# Shaping a minibinder for a lipocalin-like protein

The surface this binder covers is built mostly from β-strands, with nonpolar side chains lying among many glutamates. It belongs to a lipocalin-like domain-containing protein from Flavobacteriaceae. The binder is a helical miniprotein of 64 residues.

Target sequence: MKKVSTLLFASTITLFLLSACSSDDNAPAPQPEPVNHLLGKWKLNTMSIKSYEDGELVGENNDLPVASQITWEYEFKADLSVEYYMAIPAAEFEEKGKGTYSTSGNSITITIDGEPGVFEISKNDADNLHLKMTEEEESGGVIYKEEMEQKFIRK

Starting binder: RKPRRRKAFSLFIKLFQWILQGLEDIEEFEEVIEELEEEPPSRFSFFWRFLRRIYNKIKERRKK

The two are predicted to dock like this:
């Protein structure tokens, strides 16, 4: 009775168990490796601002060319940190910092200096990120709604 | 009397437009800043903090 043959059979069984763990071919769903378009560097390109009273558009500035005067950049990182950079050369103003973000469905919350900004992700693909902030209030029987949308392009 | 909230948003938009016009005539917007300091926009407070820092930076540099 040889020890070597018995040890080889035990090792073979172990190898088969490792092989069985590679049954990912039967994985049902979705891989998720989601194409997480959010991650990476973004530069503000344009902004749109709209105002409504009782659902009627009463003020509108579409696709303001803000990039000619304002640099506003985000970098969203996989660890849920976000870095921002903002500069307004005409004002000799420059600021950068770091915050956190979280997402839920089509919503993103960006927190900088303990101040949260809650945005709807109205578009996000390989080259575009649109963040929309909406405020609604009823006063004097009128429903006021204000929308501001920052339209970023991938840097 | 006008709703404070609607007025604050309108003033906030004027600040953005002032930035887009190249930040000229800072005195025109001092009243706007003062009113927003007293009652900042609620959800747009995220942006108000940056606009206020920009204004304060310009005022500081103007004394040079």
């Amino acid at each position: 009775m040889k020890k070597v043959s018995t040890l080889l059979f035990a090792s073979t069984i172990t190898l088969f168990l490792l092989s069985a763990c590679s049954s990912d071919d039967n994985a049902p769903a979705p891989q998720p490796e989601p194409v997480n378009h959010l991650l990476g560097k973004w530069k503000l390109n344009t902004m749109s601002i709209k105002s409504y009273e009782d659902g009627e558009l009463v003020g509108e500035n579409n696709d303001l060319p803000v990039a000619s005067q304002i640099t506003w950049e985000y970098e969203f990182k996989a660890d849920l940190s976000v870095e921002y950079y903002m500069a307004i050369p005409a004002a000799e103003f420059e600021e950068k910092g770091k915050g956190t973000y979280s997402t839920s469905g089509n919503s993103i919350t960006i927190t900088i200096d303990g101040e949260p900004g809650v945005f709807e992700i109205s578009k996000n693909d390989a080259d575009n990120l649109h963040l929309k902030m909406t405020e609604e209030e009823e006063s004097g029987g009128v429903i006021y709604k204000e929308e501001m949308e920052q339209k970023f392009i991938r840097k | 009397r006008k709703p404070r909230r609607r007025k604050a948003f309108s003033l906030f938009i004027k600040l953005f437009q002032w930035i887009l016009q190249g930040l000229e005539d800072i005195e025109e917007f001092e009243e706007v800043i003062e009113e927003l300091e007293e009652e900042p926009p609620s959800r747009f407070s995220f942006f108000w903090r940056f606009l206020r820092r920009i204004y304060n930076k310009i005022k500081e540099r103007r004394k040079k």

All structures and outcomes here are computed, not measured. Each step changes the baseline, the best binder so far, and is compared with it.

## Step 1: F16D+R53F

The F16D+R53F variant is predicted to bind far less tightly than the baseline. Binder Phe16 originally packs against target Met47 and Met148, while binder Arg53 forms salt bridges to target Glu95 and Asp113. The variant has no reliable placement to inspect. Putting charge against methionines and removing it beside carboxylates could both be costly.

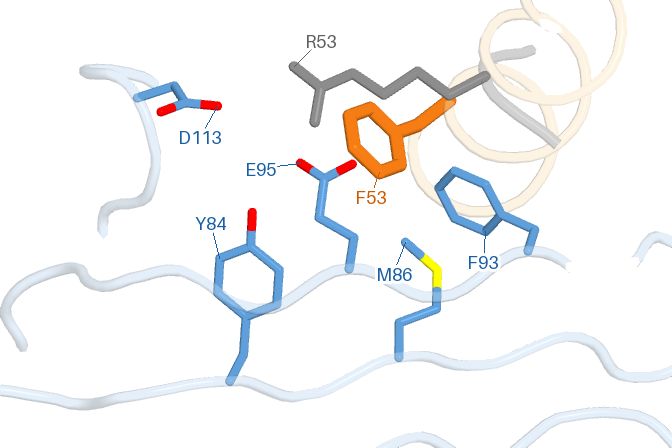
R53F near target Phe93, Glu95 and Asp113, with the old side chain gray, the new one orange and the target blue. Throughout, dashed lines are the polar contacts of just the one model drawn; some don't hold up in repeat predictions, and the text doesn't count them.

## Step 2: G22M+R43Y+F44M

Put simply, G22M+R43Y+F44M makes the binder stick much more weakly in the model. In the baseline's loops, Gly22 grazes the target, Arg43 makes a backbone hydrogen bond to target Glu135, and Phe44 rests on target Met133 and Met148. No convincing complex emerges afterward, leaving the cause unresolved.

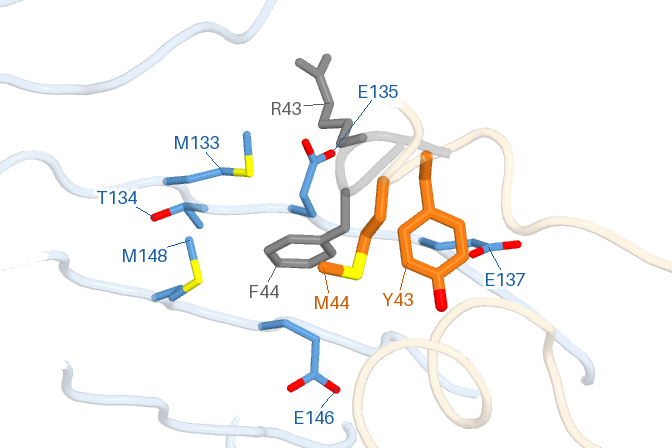
R43Y+F44M beside target Met133, Glu135 and Met148.

## Step 3: R1S

If R1S were made, predicted binding would be essentially untouched. Neither arginine nor serine at the binder's tip holds a lasting target contact. The baseline stays.

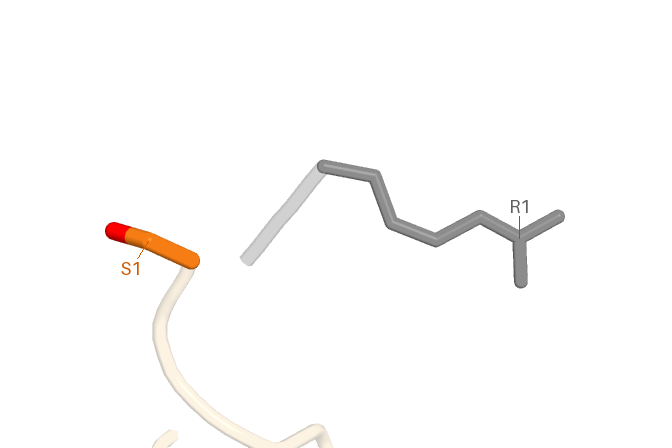
R1S, with the old binder overlaid on the new pose and no target residue near enough to draw.

## Step 4: I58L

The I58L variant is expected to bind about as tightly as the baseline, and is not kept. Both isomers touch target Ala91 from the binder's third helix, so branching seems unimportant here.

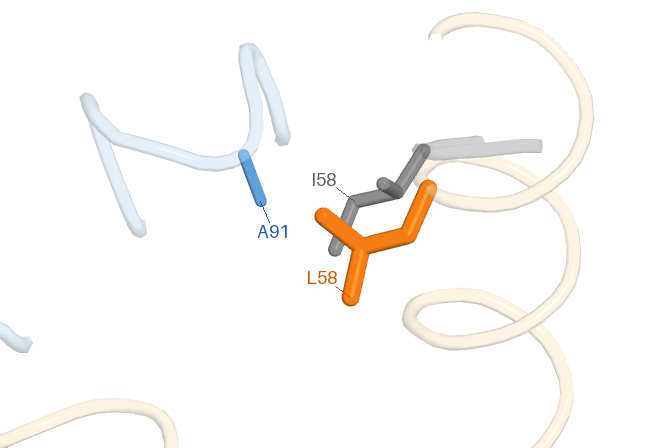
I58L next to target Ala91.

## Step 5: R6M

R6M leaves the modelled grip much as before, and the baseline stands. Binder Arg6 only brushes target Glu137, whereas methionine lies against target Glu135, Glu136, Tyr144 and Glu146. Meanwhile, binder Phe12 leaves target Met148, which may offset any gain.

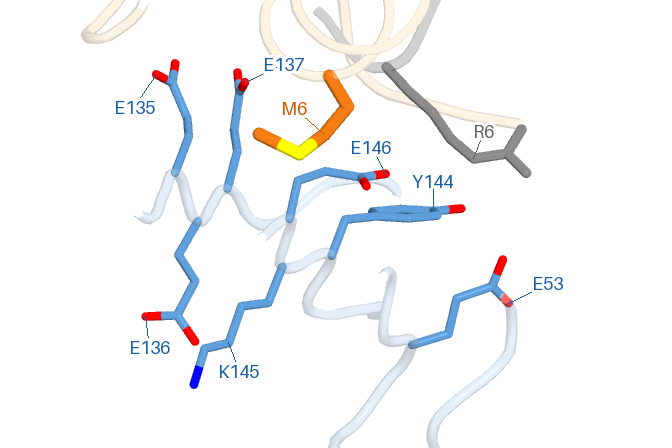
R6M among target Glu135, Glu136, Tyr144 and Glu146.

## Step 6: L20I+L23I+I54N

With L20I+L23I+I54N, predicted binding is compromised. The binder shifts, and its Ile20 adds target Met47 and Leu64 to the Val66 contact. Binder position 23, however, leaves target Ala90 and Ala91, and Asn54 trades packing on target Ile88 for hydrogen bonds to target Glu94 and Glu95. These may poorly repay the lost nonpolar contact.

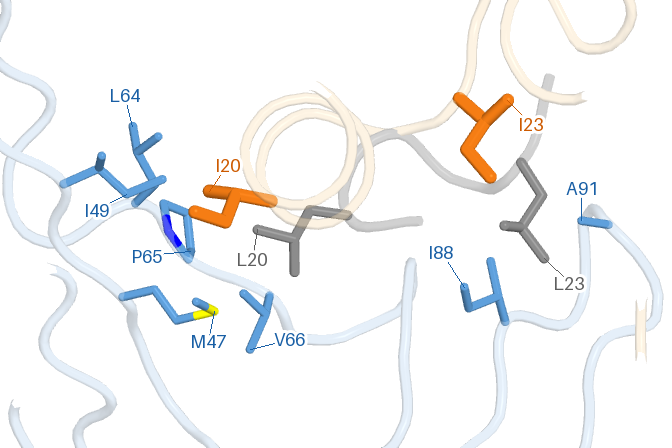
L20I+L23I near target Leu64, Val66, Ile88 and Ala91, with the old binder overlaid on the new pose.

## Step 7: R5Q+L20I+F46Y

The R5Q+L20I+F46Y complex is computed to be about as tight as the baseline, which remains in place. Binder position 5 stays peripheral and Ile20 keeps target Val66. Binder Tyr46 retains most of phenylalanine's packing, including target Ile112 and Phe119, and adds a hydrogen bond to target Tyr74. Since L20I is tolerated here, suspicion in step 6 shifts toward its companions.

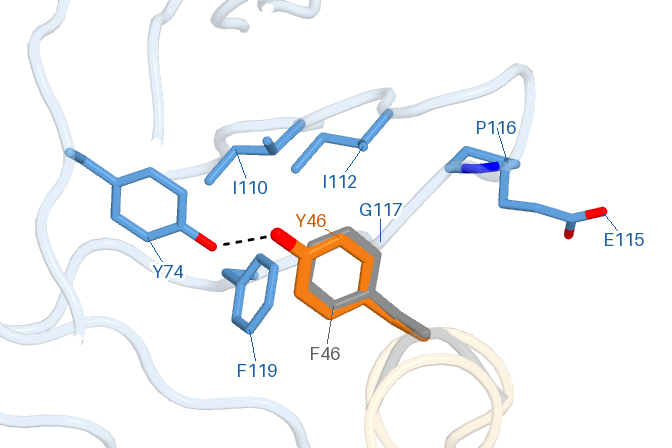
F46Y among target Tyr74, Ile110, Ile112 and Phe119.

## Step 8: S42I+F47M

Put simply, S42I+F47M makes the modelled binder stick more tightly, and this becomes the baseline. Binder position 42 goes from grazing target Glu135 to no stable contact. At binder position 47, methionine keeps target Trp72 and Met148 but gives up the ring's other partners. Binder Phe16 and Gln17 now reach target Trp72 and Leu64, respectively. A flexible side chain may let the first helix settle differently, though neither change is tested alone.

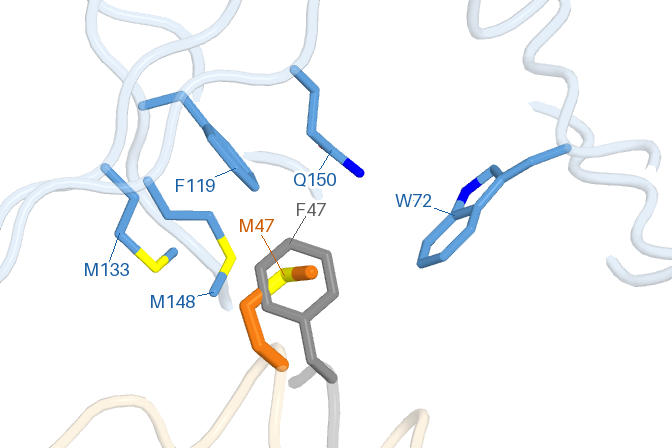
F47M near target Trp72, Phe119, Met133 and Met148.

## Step 9: I26T+F46K+F50L

If I26T+F46K+F50L were made, predicted binding would suffer badly. Binder position 26 loses an already faint contact. Binder Lys46 abandons most of the patch phenylalanine covers, including target Ile110, Phe119 and Met133, while binder Leu50 no longer reaches target Met86. Removing both rings plausibly leaves too much nonpolar surface uncovered.

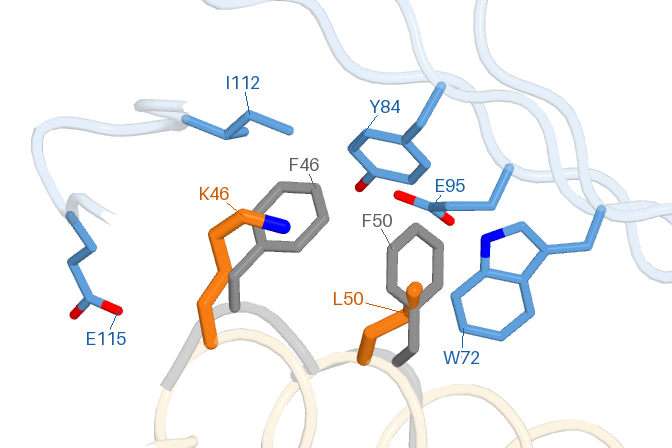
F46K+F50L near target Trp72, Tyr84, Ile112 and Glu115, with the old binder overlaid on the new pose.

## Step 10: R1S+F9H+R61K

The R1S+F9H+R61K variant is predicted to bind more tightly and takes over as baseline. Binder Phe9 packs on target Ser51 and Glu146; histidine hydrogen-bonds to that glutamate and also reaches target Glu53, Val58 and Tyr144. A polar ring seems suited to this acidic neighborhood. At binder position 61, the hydrogen bond moves from the backbone of target Ala91 to that of Glu92. R1S, neutral earlier, still touches nothing steadily, so the other two probably matter more.

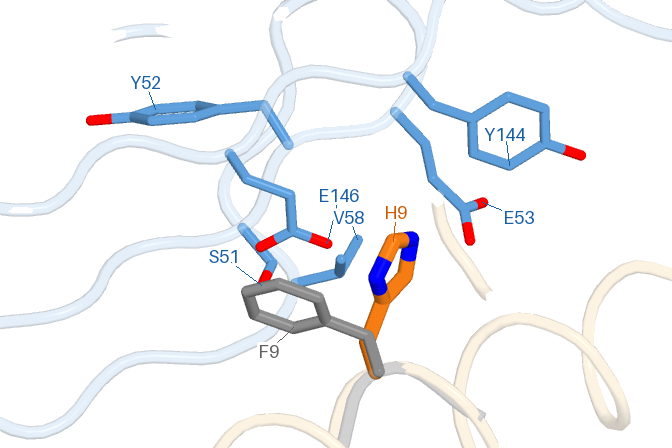
F9H among target Ser51, Glu53, Val58, Tyr144 and Glu146, with the old binder overlaid on the new pose.

## Step 11: G22M+I42K

G22M+I42K greatly loosens the modelled grip. By now binder Ile42 packs against target Glu135, Glu137 and Glu146, and lysine loses these contacts despite its complementary charge. Binder Met22 finds no partner where glycine skims the surface. The binder shifts, breaking its His9 hydrogen bond to target Glu146. G22M also appears in step 2, but never alone.

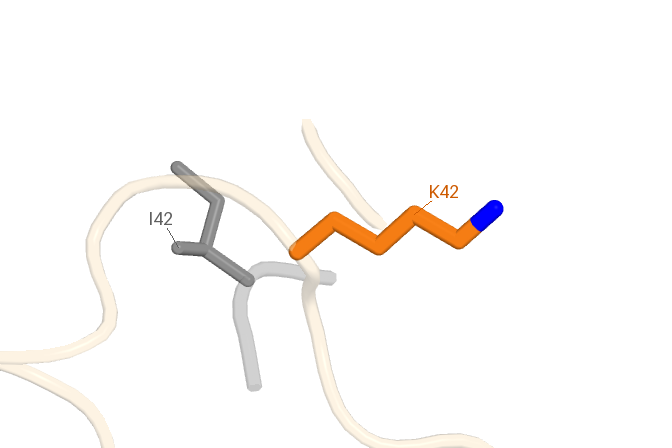
I42K, with the old binder overlaid on the new pose and no target residue within drawing range.

## Step 12: F12K+M47Y+K57Y

With F12K+M47Y+K57Y, binding would probably be severely compromised. Binder Lys12 hardly reaches target Glu146, where phenylalanine packs. Binder Met47, now lying along target Glu135, Glu146 and Glu147, gives way to a tyrosine facing target Trp72 and Phe119, much like the original phenylalanine. Binder Tyr57 keeps target Phe93 and adds Glu92. The pose moves, perhaps undoing the seating acquired since step 8.

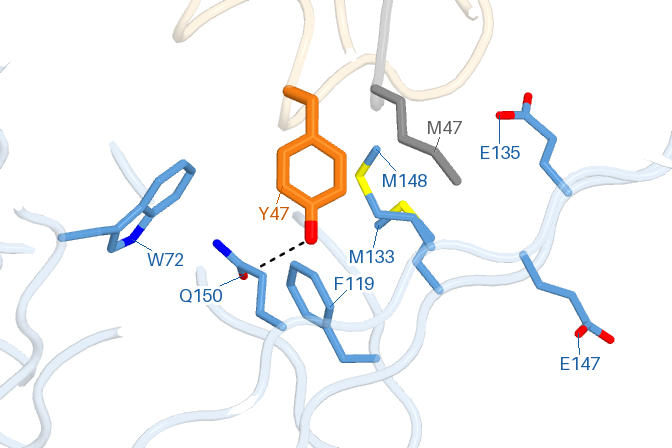
M47Y among target Trp72, Phe119, Met133, Met148 and Gln150.

## Step 13: K2R

The K2R complex is predicted to be less tight than the baseline. Binder Lys2 scarcely meets target Glu53, whereas arginine forms salt bridges with target Glu53 and Asp54. Binder Ile13 loses target Gly59, but the contacts do not clearly explain the decline.

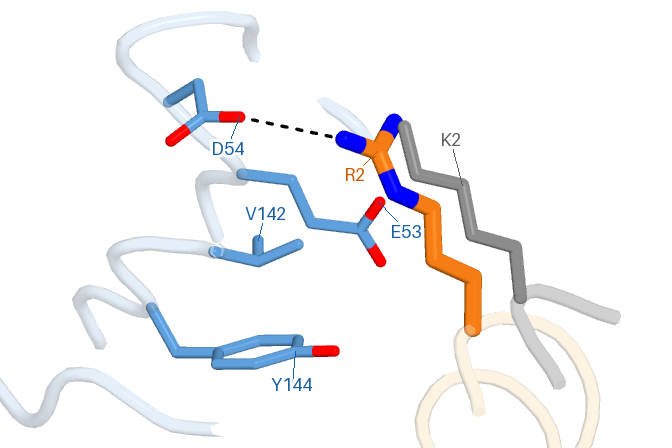
K2R beside target Glu53 and Asp54.

## Step 14: S45G

Put simply, S45G strengthens the predicted hold, and it joins the baseline. Binder Ser45 hydrogen-bonds to target Glu135, which glycine only brushes. Nearby, though, binder Pro41 gains target Glu146, and binder Ile42 gains target Tyr144 and Lys145. Glycine's backbone freedom may let the loop lie closer, outweighing the lost bond.

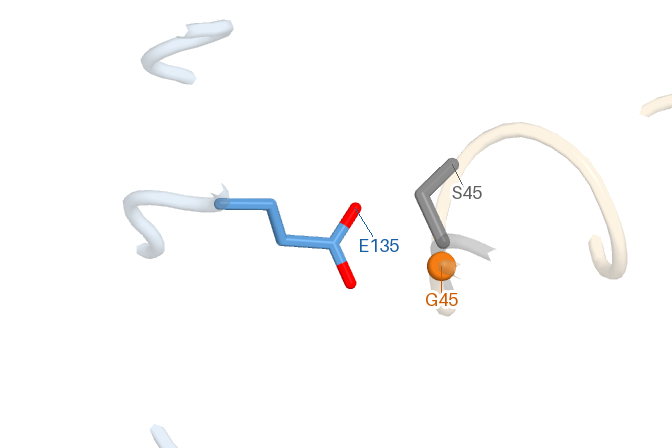
S45G next to target Glu135.

## Step 15: I54F

If I54F were made, binding would be expected to weaken. The ring keeps isoleucine's partners, target Met86 and Phe93, and adds target Ile88. Yet binder Phe16 loses target Met148, and binder Ile58 loses target Ala91. The extra bulk may disturb packing elsewhere.

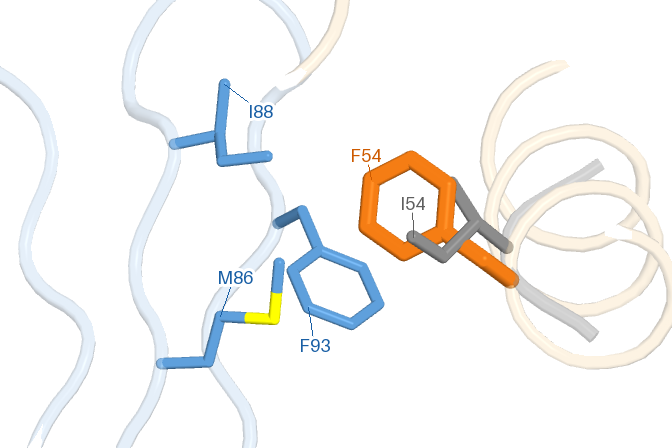
I54F against target Met86, Ile88 and Phe93.

## Step 16: I26M+L36F+P41V

The I26M+L36F+P41V variant is computed to bind far less tightly. Binder position 26 leaves target Ala91, position 41 leaves target Glu146, and position 36 has no steady partner either way. Binder His9 also loses its hydrogen bond to target Glu53. Proline may help shape the loop, but the three effects cannot be separated.

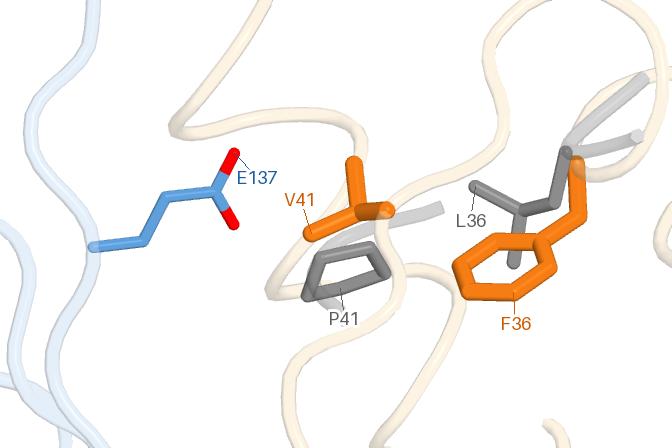
P41V+L36F with target Glu137, the old binder overlaid on the new pose.

## Step 17: K57H

K57H makes the modelled binder stick less tightly. Histidine keeps lysine's packing on target Phe93, but exchanges a salt bridge with target Glu95 for a hydrogen bond to the target's Glu92 backbone. Binder Phe16, Leu20 and Leu23 also lose contacts. A shorter, mostly neutral side chain appears less suited to this site.

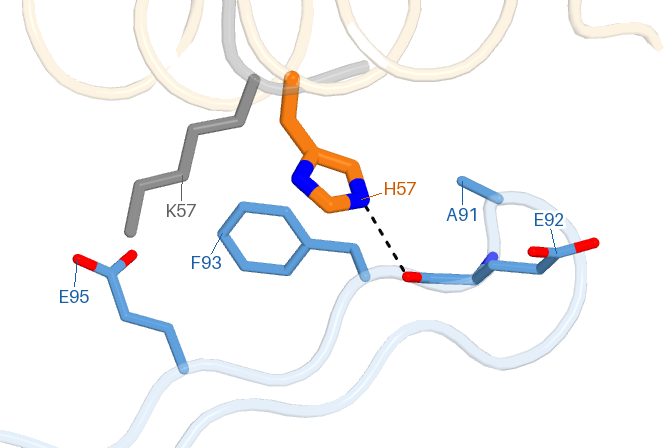
K57H near target Glu92, Phe93 and Glu95.

## The resulting design

The best design comes from step 14 and carries R1S+F9H+S42I+S45G+F47M+R61K. Its interface is confidently modelled, and its predicted binding is far better than the starting binder's.

Final binder: SKPRRRKAHSLFIKLFQWILQGLEDIEEFEEVIEELEEEPPIRFGFMWRFLRRIYNKIKEKRKK

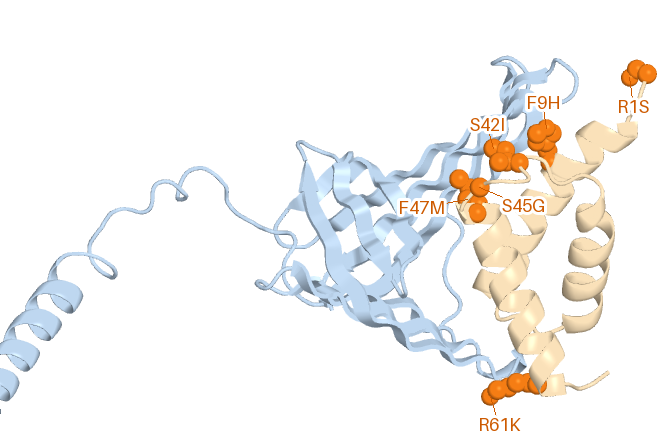
The final complex, with the target pale blue, the binder pale orange and side chains that differ from the start as orange spheres.

## What this target wants

The predictions favor a nonpolar center. Binder Phe16 and Leu20 cover target Met47, while binder Phe46 and Met47 cover target Met133. Binder Phe50 and Ile54 meet target Met86, where position 54 does best with a medium-sized aliphatic side chain.

Around that center, the models favor polar partners for glutamates: binder His9 for target Glu53 and Glu146, and binder Arg53 and Lys57 for target Glu95. The binder's loop fares best with Pro41, Ile42 and Gly45, lying against the target's strands.

The predictions argue against charge at binder positions 16, 42 and 46, methionine at 22, and rings at 47, although these were tested only in combinations. Single changes argue against phenylalanine at 54, histidine at 57 and arginine at 2. They also caution against chasing a new local contact that may disturb the fit elsewhere.